Q: The target is a tetratricopeptide repeat protein from Nonomuraea wenchangensis.

Target sequence: MRAYREALRRCPDDRAALSLLGLQLIETGRAAEAVSLLVKVAGGRSRDADLLLVLGTAQLATEPERGRRTLARFLAVAPAGHPAVPRIRDLLLHPVPRYRLNVGT

Starting nanobody sequence: QVQLQESGGGLVQAGGSLRLSCAGSGRISSAFIMAWFRQAPGKEREFVSSIFVGSGSTVYRDSVKGRFTIARDNAANAVYLQMNSLKPEDTAVYYCAAIIFLGRDNYWGQGTQVTVSS

Folding the sequences together gives this model.
């Protein structure tokens, strides 16, 4: 349940660690907390694809239009082989569905 | 269904090294994150290390930084954990996990035992 929290307490500026913690928060229904955590390090100029992916996903649950903009930024910086690109590209091409995020366990 | 298969565990003296491998079948190539967890008897499963498949960025539990290295072999659809300077407190069953972005479930291997004797 709290698998990532102990490992990540000491490095709040480690973007990869913060992305993992953000994902854990989304998985446990705490998307707003994930946004608060990640927006501090994502800045408007971030080019960290994994950070943008997790932040944008959390924002889809809280501020859907902002989430779509953040995910568009993800697509602009992610390498084409990134495993989430096909799914995010498909998500952004569909007109505004009521989207339920089903993040596993 | 994705299946993960760990290997490389065993008995080793303190200060020794082991290399764990995790090979996947099925849709493991779509994993967002590959990770290692461990569970010692009577304790909760704990995070050890992870690698973001897309960027290659790595994260380590603090107590293993500098001793353990996670790496992914893109061609083999596999992930490895090189464990150096092993200590008795590293004794545990080590589990590989695959996290699929926006997937319903995370996928786990069956575990491989690592025992570090003093």
């Amino acid at each position: 349940m709290r698998a990532y929290r102990e490992a990540l307490r000491r490095c709040p500026d480690d973007r990869a660690a913060l992305s993992l913690l953000g994902l854990q928060l989304i998985e446990t229904g705490r998307a707003a907390e994930a946004v608060s955590l990640l927006v501090k390090v994502a800045g408007g100029r971030s080019r960290d694809a994994d950070l943008l992916l997790v932040l944008g996903t959390a924002q889809l649950a809280t501020e859907p239009e902002r989430g779509r903009r953040t995910l568009a930024r993800f697509l602009a910086v992610a390498p084409a082989g990134h495993p989430a690109v096909p799914r995010i590209r498909d998500l952004l091409l569909h007109p505004v569905p009521r989207y339920r995020l089903n993040v596993g366990t | 269904q994705v299946q993960l298969q760990e290997s490389g565990g065993g008995l080793v003296q303190a200060g020794g090294s082991l290399r764990l491998s995790c090979a996947g079948s099925g849709r493991i190539s779509s994993a967002f994150i590959m990770a290692w967890f461990r569970q010692a008897p009577g304790k909760e499963r704990e995070f050890v290390s992870s690698i973001f498949v897309g960027s290659g960025s790595t994260v380590y539990r603090d107590s293993v930084k500098g001793r353990f290295t996670i790496a992914r072999d893109n061609a083999a659809n596999a992930v490895y954990l090189q464990m150096n300077s092993l200590k008795p407190e590293d004794t545990a069953v080590y589990y590989c996990a695959a996290i699929i972005f926006l997937g319903r479930d995370n996928y786990w291997g069956q575990g491989t035992q690592v025992t570090v004797s003093s």

A: All structures and outcomes here are computed from predictions of the binding interface, not measured.

Q: The binder's S55, in CDR2, hydrogen-bonds to target D50. If it acquires S55R, which way would binding move?

A: Downward, most likely. The variant has no reliable predicted pose, but a long arginine may be unable to reproduce serine's short hydrogen bond, despite its complementary charge.

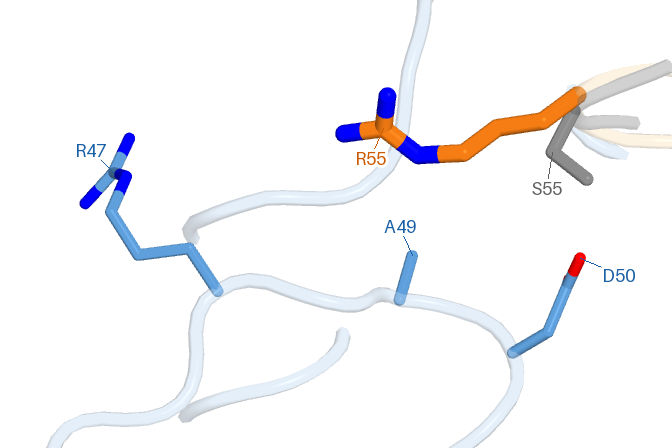
S55R near target R47, A49 and D50, with the old side chain gray, the new one orange and target residues blue. Only one of the repeated predictions is pictured each time, with dashes for its possible hydrogen bonds; the text follows the consensus of the predictions, so the two can differ.

Q: Would S55H, replacing that same partner of target D50, help or hurt?

A: It is predicted to hurt badly. The pose is again uncertain; the site may lack room for a ring.

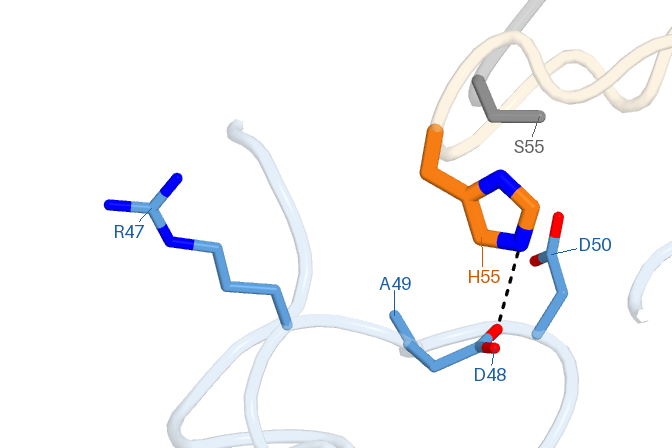
S55H beside target R47, D48, A49 and D50.

Q: Binder V59, in CDR2, rests against target A16, A17 and L20. How would binding shift with V59I?

A: It would likely weaken. No dependable pose emerges, though this helical patch may fit valine too closely to accept another carbon.

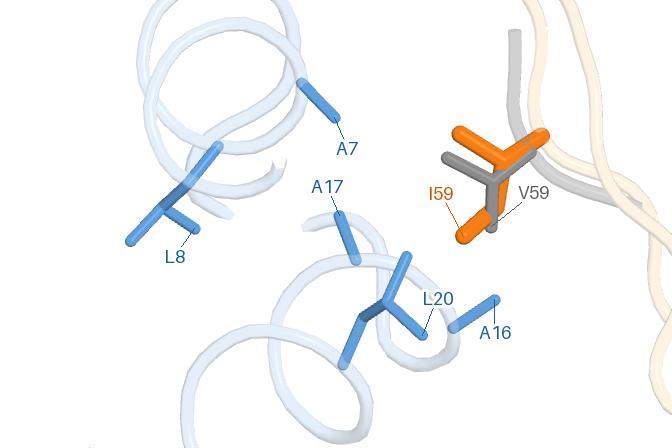
V59I with target A16, A17 and L20.

Q: Binder I33 in CDR1 contacts target L20. In CDR2, S50 grazes that leucine and G54 skims target P79, H82 and P83. True or false: I33L, S50R and G54L together would cost binding.

A: True, the predicted loss is large, with no trustworthy pose. Arginine beside a hydrophobic patch is a plausible liability, but no substitution can be singled out.

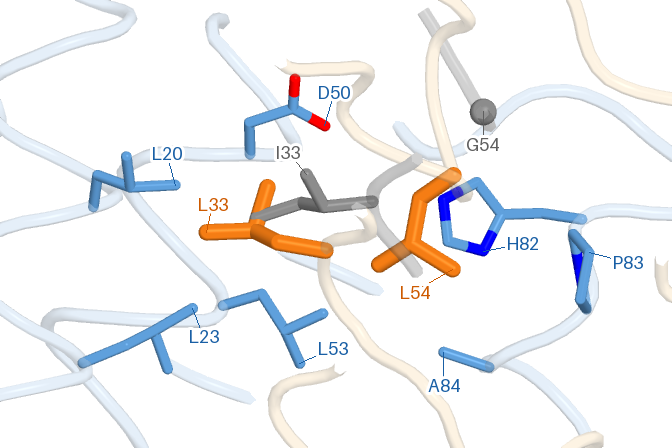
G54L and I33L with target L20, H82 and P83.

Q: Binder L102, in CDR3, lies against target R87 and makes a backbone hydrogen bond to it. Does L102D make the binder stickier?

A: No, it is modelled as less sticky. Aspartate only brushes R87, while binder F101 gains a backbone hydrogen bond to that arginine. No salt bridge appears, so the charge apparently fails to repay leucine's lost packing.

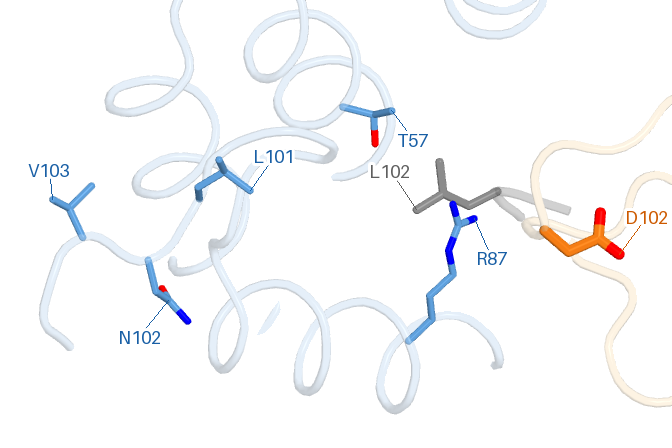
L102D near target T57 and R87.

Q: Imagine a variant differing only by V59A, at the contact with target A16, A17 and L20. How would its affinity compare?

A: Its predicted affinity is far lower, and its placement is unresolved. Alanine probably underfills the patch. Together with isoleucine's result, this suggests a narrow size preference.

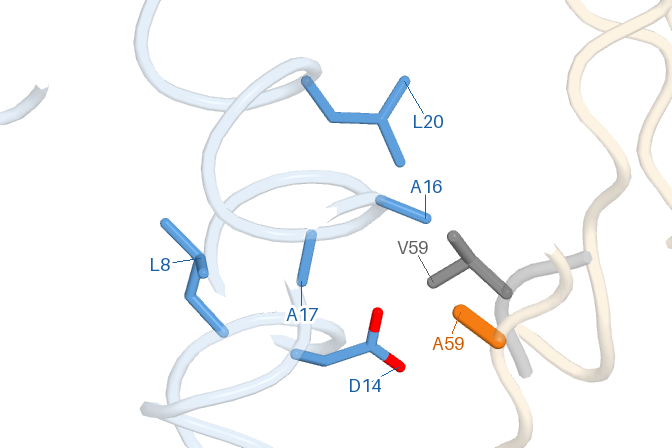
V59A with target A16, A17 and L20.

Q: In CDR3, F101 contacts target L53, T57 and A84, L102 meets target R87, and G103 has no steady partner. Where would binding move with F101Y, L102F and G103D?

A: Sharply downward, most likely. Added bulk or polarity could disturb the loop's fit, but without a reliable pose the cause stays open. The starting design remains the parent sequence, on which the next variant builds.

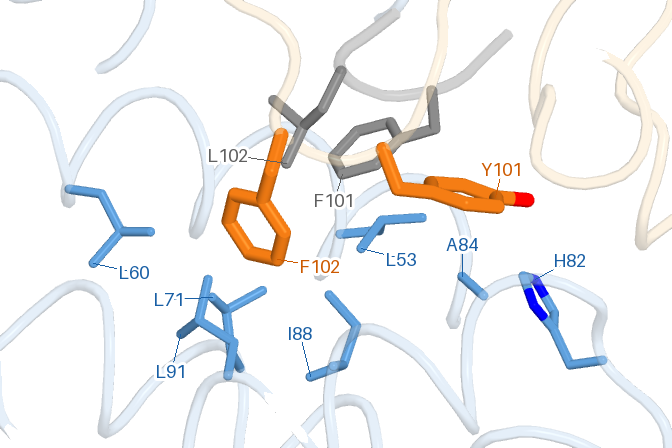
F101Y and L102F with target L53, A84 and I88.

Q: Would L102P help or hurt, given the leucine's packing and backbone hydrogen bond with target R87?

A: It is predicted to help, and this variant becomes the parent sequence. Proline settles against target L53 and T57. Binder D105 gains a salt bridge to target R87, and binder R104 meets target N102. Proline's constrained backbone may favor this different seating of CDR3.

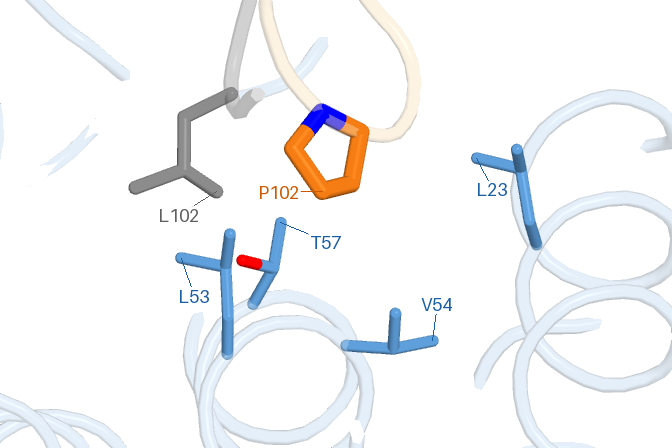
L102P with target L23, L53, V54 and T57, the old binder laid onto the new pose.

Q: Now binder S55 only grazes target D50, binder S57 skims target A16, and binder F101 contacts target L53, R87 and I88. How would binding shift with S55A, S57V and F101S?

A: It would likely weaken greatly, and the pose is uncertain. Losing the large hydrophobic ring is a reasonable suspect, though the other substitutions may contribute.

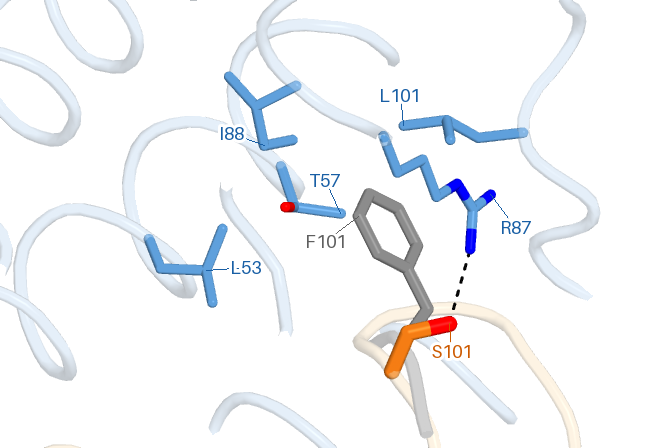
F101S with target L53, T57, R87 and I88.

Q: Binder S50 and S55 lightly touch target L20 and D50, respectively. True or false: S50A with S55T would cost binding.

A: False; predicted binding improves, and both join the parent sequence. Alanine nestles against target L20, while threonine hydrogen-bonds to target D50 and presses against it and P79. Binder R104 loses target N102. Each substitution offers more nonpolar surface with little bulk, which may explain their joint gain.

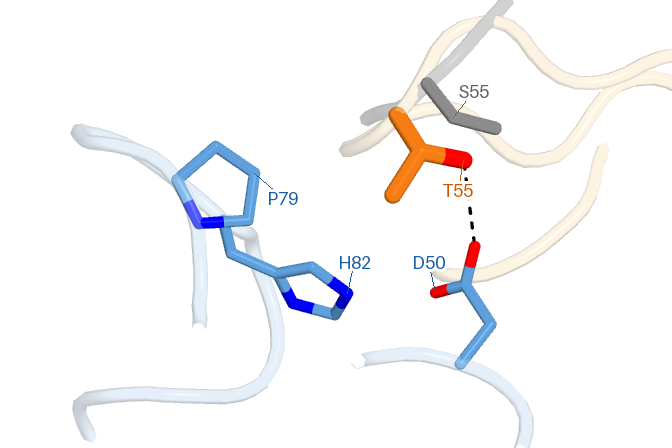
S55T with target D50, P79 and H82.

Q: Binder F32, in CDR1, contacts target D50, L53, V54 and H82, and binder A50 meets target L20. Does F32Y with A50S make it stickier?

A: No, it is expected to be far less sticky. Tyrosine hydrogen-bonds to target D50, including its backbone, but loses V54, and serine hardly reaches L20. The new bonds may not compensate for burying a hydroxyl and giving up hydrophobic contact.

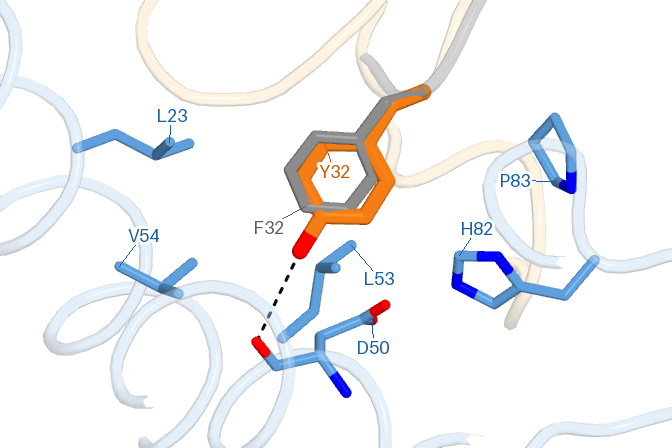
F32Y with target D50, L53, V54 and H82.

Q: Imagine F32Y at that same site paired instead with G54S, where glycine skims target P79, H82 and P83. How would affinity compare?

A: Predicted affinity is lower than the parent's. Tyrosine lies against target L53 and P83, serine just brushes P79, and binder T55 loses its hold on target D50 and P79. Both tyrosine variants fare poorly, hinting that phenylalanine suits this site, though neither isolates it.

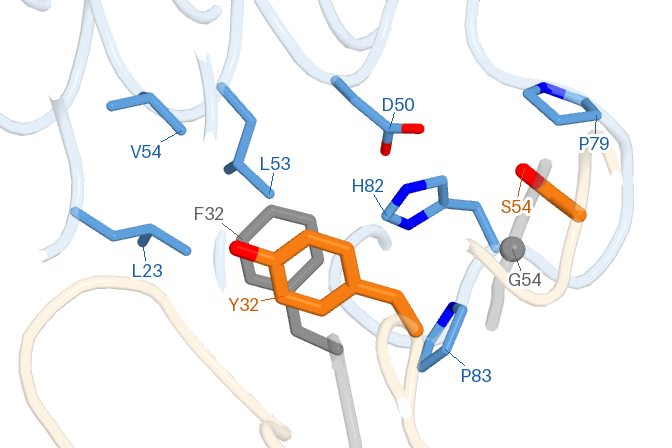
F32Y and G54S with target D50, L53, P79 and P83.

Q: Binder A50 touches target L20, and N106 in CDR3 hydrogen-bonds to target E27. Which way would binding move with A50V and N106R?

A: Probably nowhere, so the parent sequence stays. Valine keeps the L20 contact, and arginine forms a salt bridge with E27. Binder F101 and R104 gain target L53 and N102, respectively, but binder I33 and F47 lose target L20, and binder F32 loses target H82. Gains and losses may cancel.

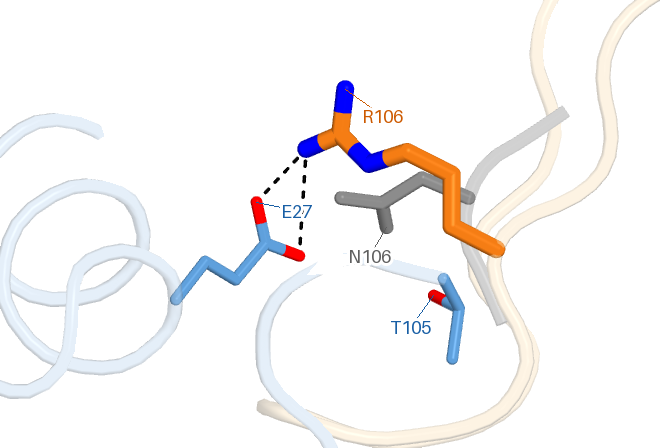
N106R with target E27 and T105.

Q: Binder I33 contacts target L20, binder G54 skims target P79, H82 and P83, and binder P102 meets target L53 and T57. Would I33V, G54A and P102L help or hurt?

A: They are predicted to help, and all are carried forward. Valine keeps target L20, alanine rests against H82, and leucine returns to R87. Binder F32 gains target L23 as binder I99 loses it, and binder F101 trades target R87 and I88 for L23 and L53. The aromatic rings may now sit better on the hydrophobic helices. This doesn't show that leucine alone beats proline, since the earlier single substitution favors proline.

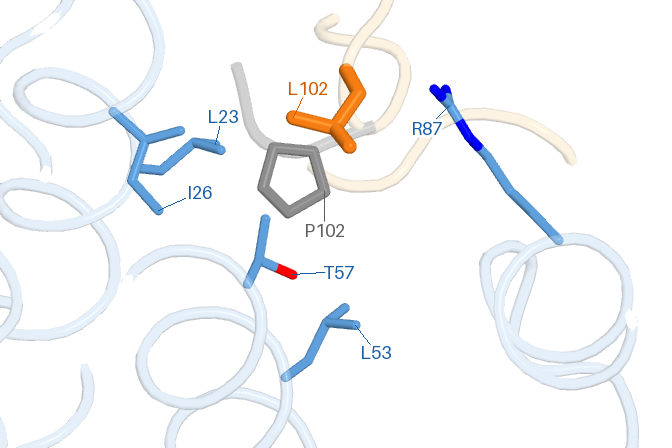
P102L with target L23, L53, T57 and R87.

Q: Binder S29, in CDR1, grazes target P83, binder S57 grazes target A16, and binder V59 covers target A16, A17 and L20. How would binding shift with S29F, S57F and V59M?

A: It would likely weaken greatly. Binder F29 still scarcely reaches P83, F57 meets target R15, and M59 adds target Y4 to valine's partners. These contacts don't explain the loss, although methionine may exceed the preferred size at that position.

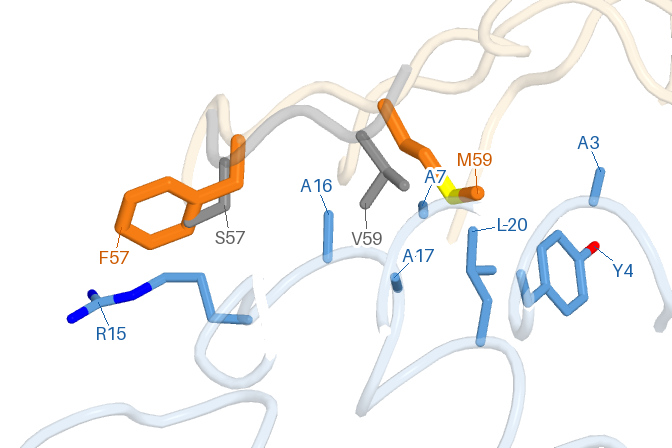
V59M and S57F with target Y4, R15, A16, A17 and L20.

Q: Binder F52, in CDR2, lies against target A16, S19, L20 and D50. True or false: F52G would cost binding.

A: True, the predicted loss is large. Glycine retains only a faint touch on D50. Binder L102 gains target L23, while binder F101 loses target A84. Removing the ring probably leaves a gap that its neighbors cannot fill.

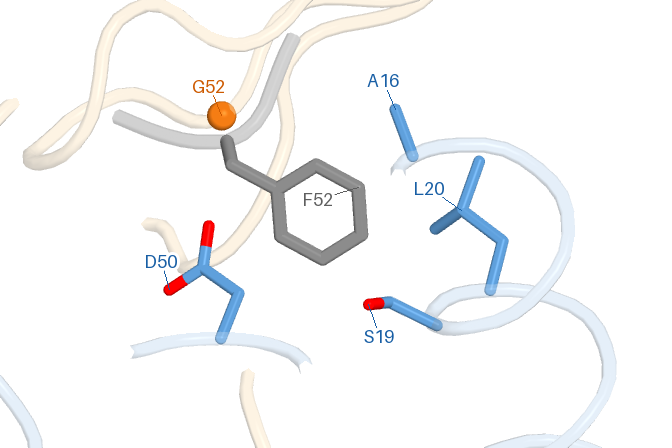
F52G with target A16, S19, L20 and D50.

Q: Which design comes out best overall?

A: The variant carrying I33V, S50A, G54A and S55T, with L102 restored. It is predicted to bind far better than the start, and its interface is modelled with confidence.

Final sequence: QVQLQESGGGLVQAGGSLRLSCAGSGRISSAFVMAWFRQAPGKEREFVSAIFVATGSTVYRDSVKGRFTIARDNAANAVYLQMNSLKPEDTAVYYCAAIIFLGRDNYWGQGTQVTVSS

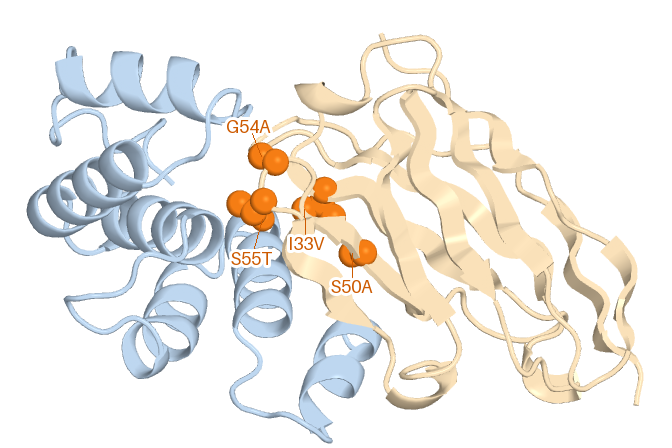
The final complex, with the target pale blue, the binder pale orange and side chains that differ from the start as orange spheres.

Q: What does this target want from a binder?

A: The predictions favor close hydrophobic coverage of its helices. Binder F52 and V59 cover the patch around target A16 and L20, with V33 also on L20, while binder F32 and F101 share target L23 and L53. The framework contributes too: F37 and F47 meet target Y4, R61 forms a salt bridge with target E6, and D62 pairs with target R9 and R10.

Around that core, they favor small binder side chains: alanine at 50 and 54, and threonine at 55 to hydrogen-bond with target D50, though these gains come only in combinations. Binder position 102 suits leucine or proline, depending on context.

They argue against removing the binder's F52 ring, resizing V59, putting bulky residues at 55 or placing aspartate at 102. Less directly, they discourage polar replacements for F32 and F101. An extra hydrogen bond or salt bridge is no assurance of better predicted binding when packing is lost along with it.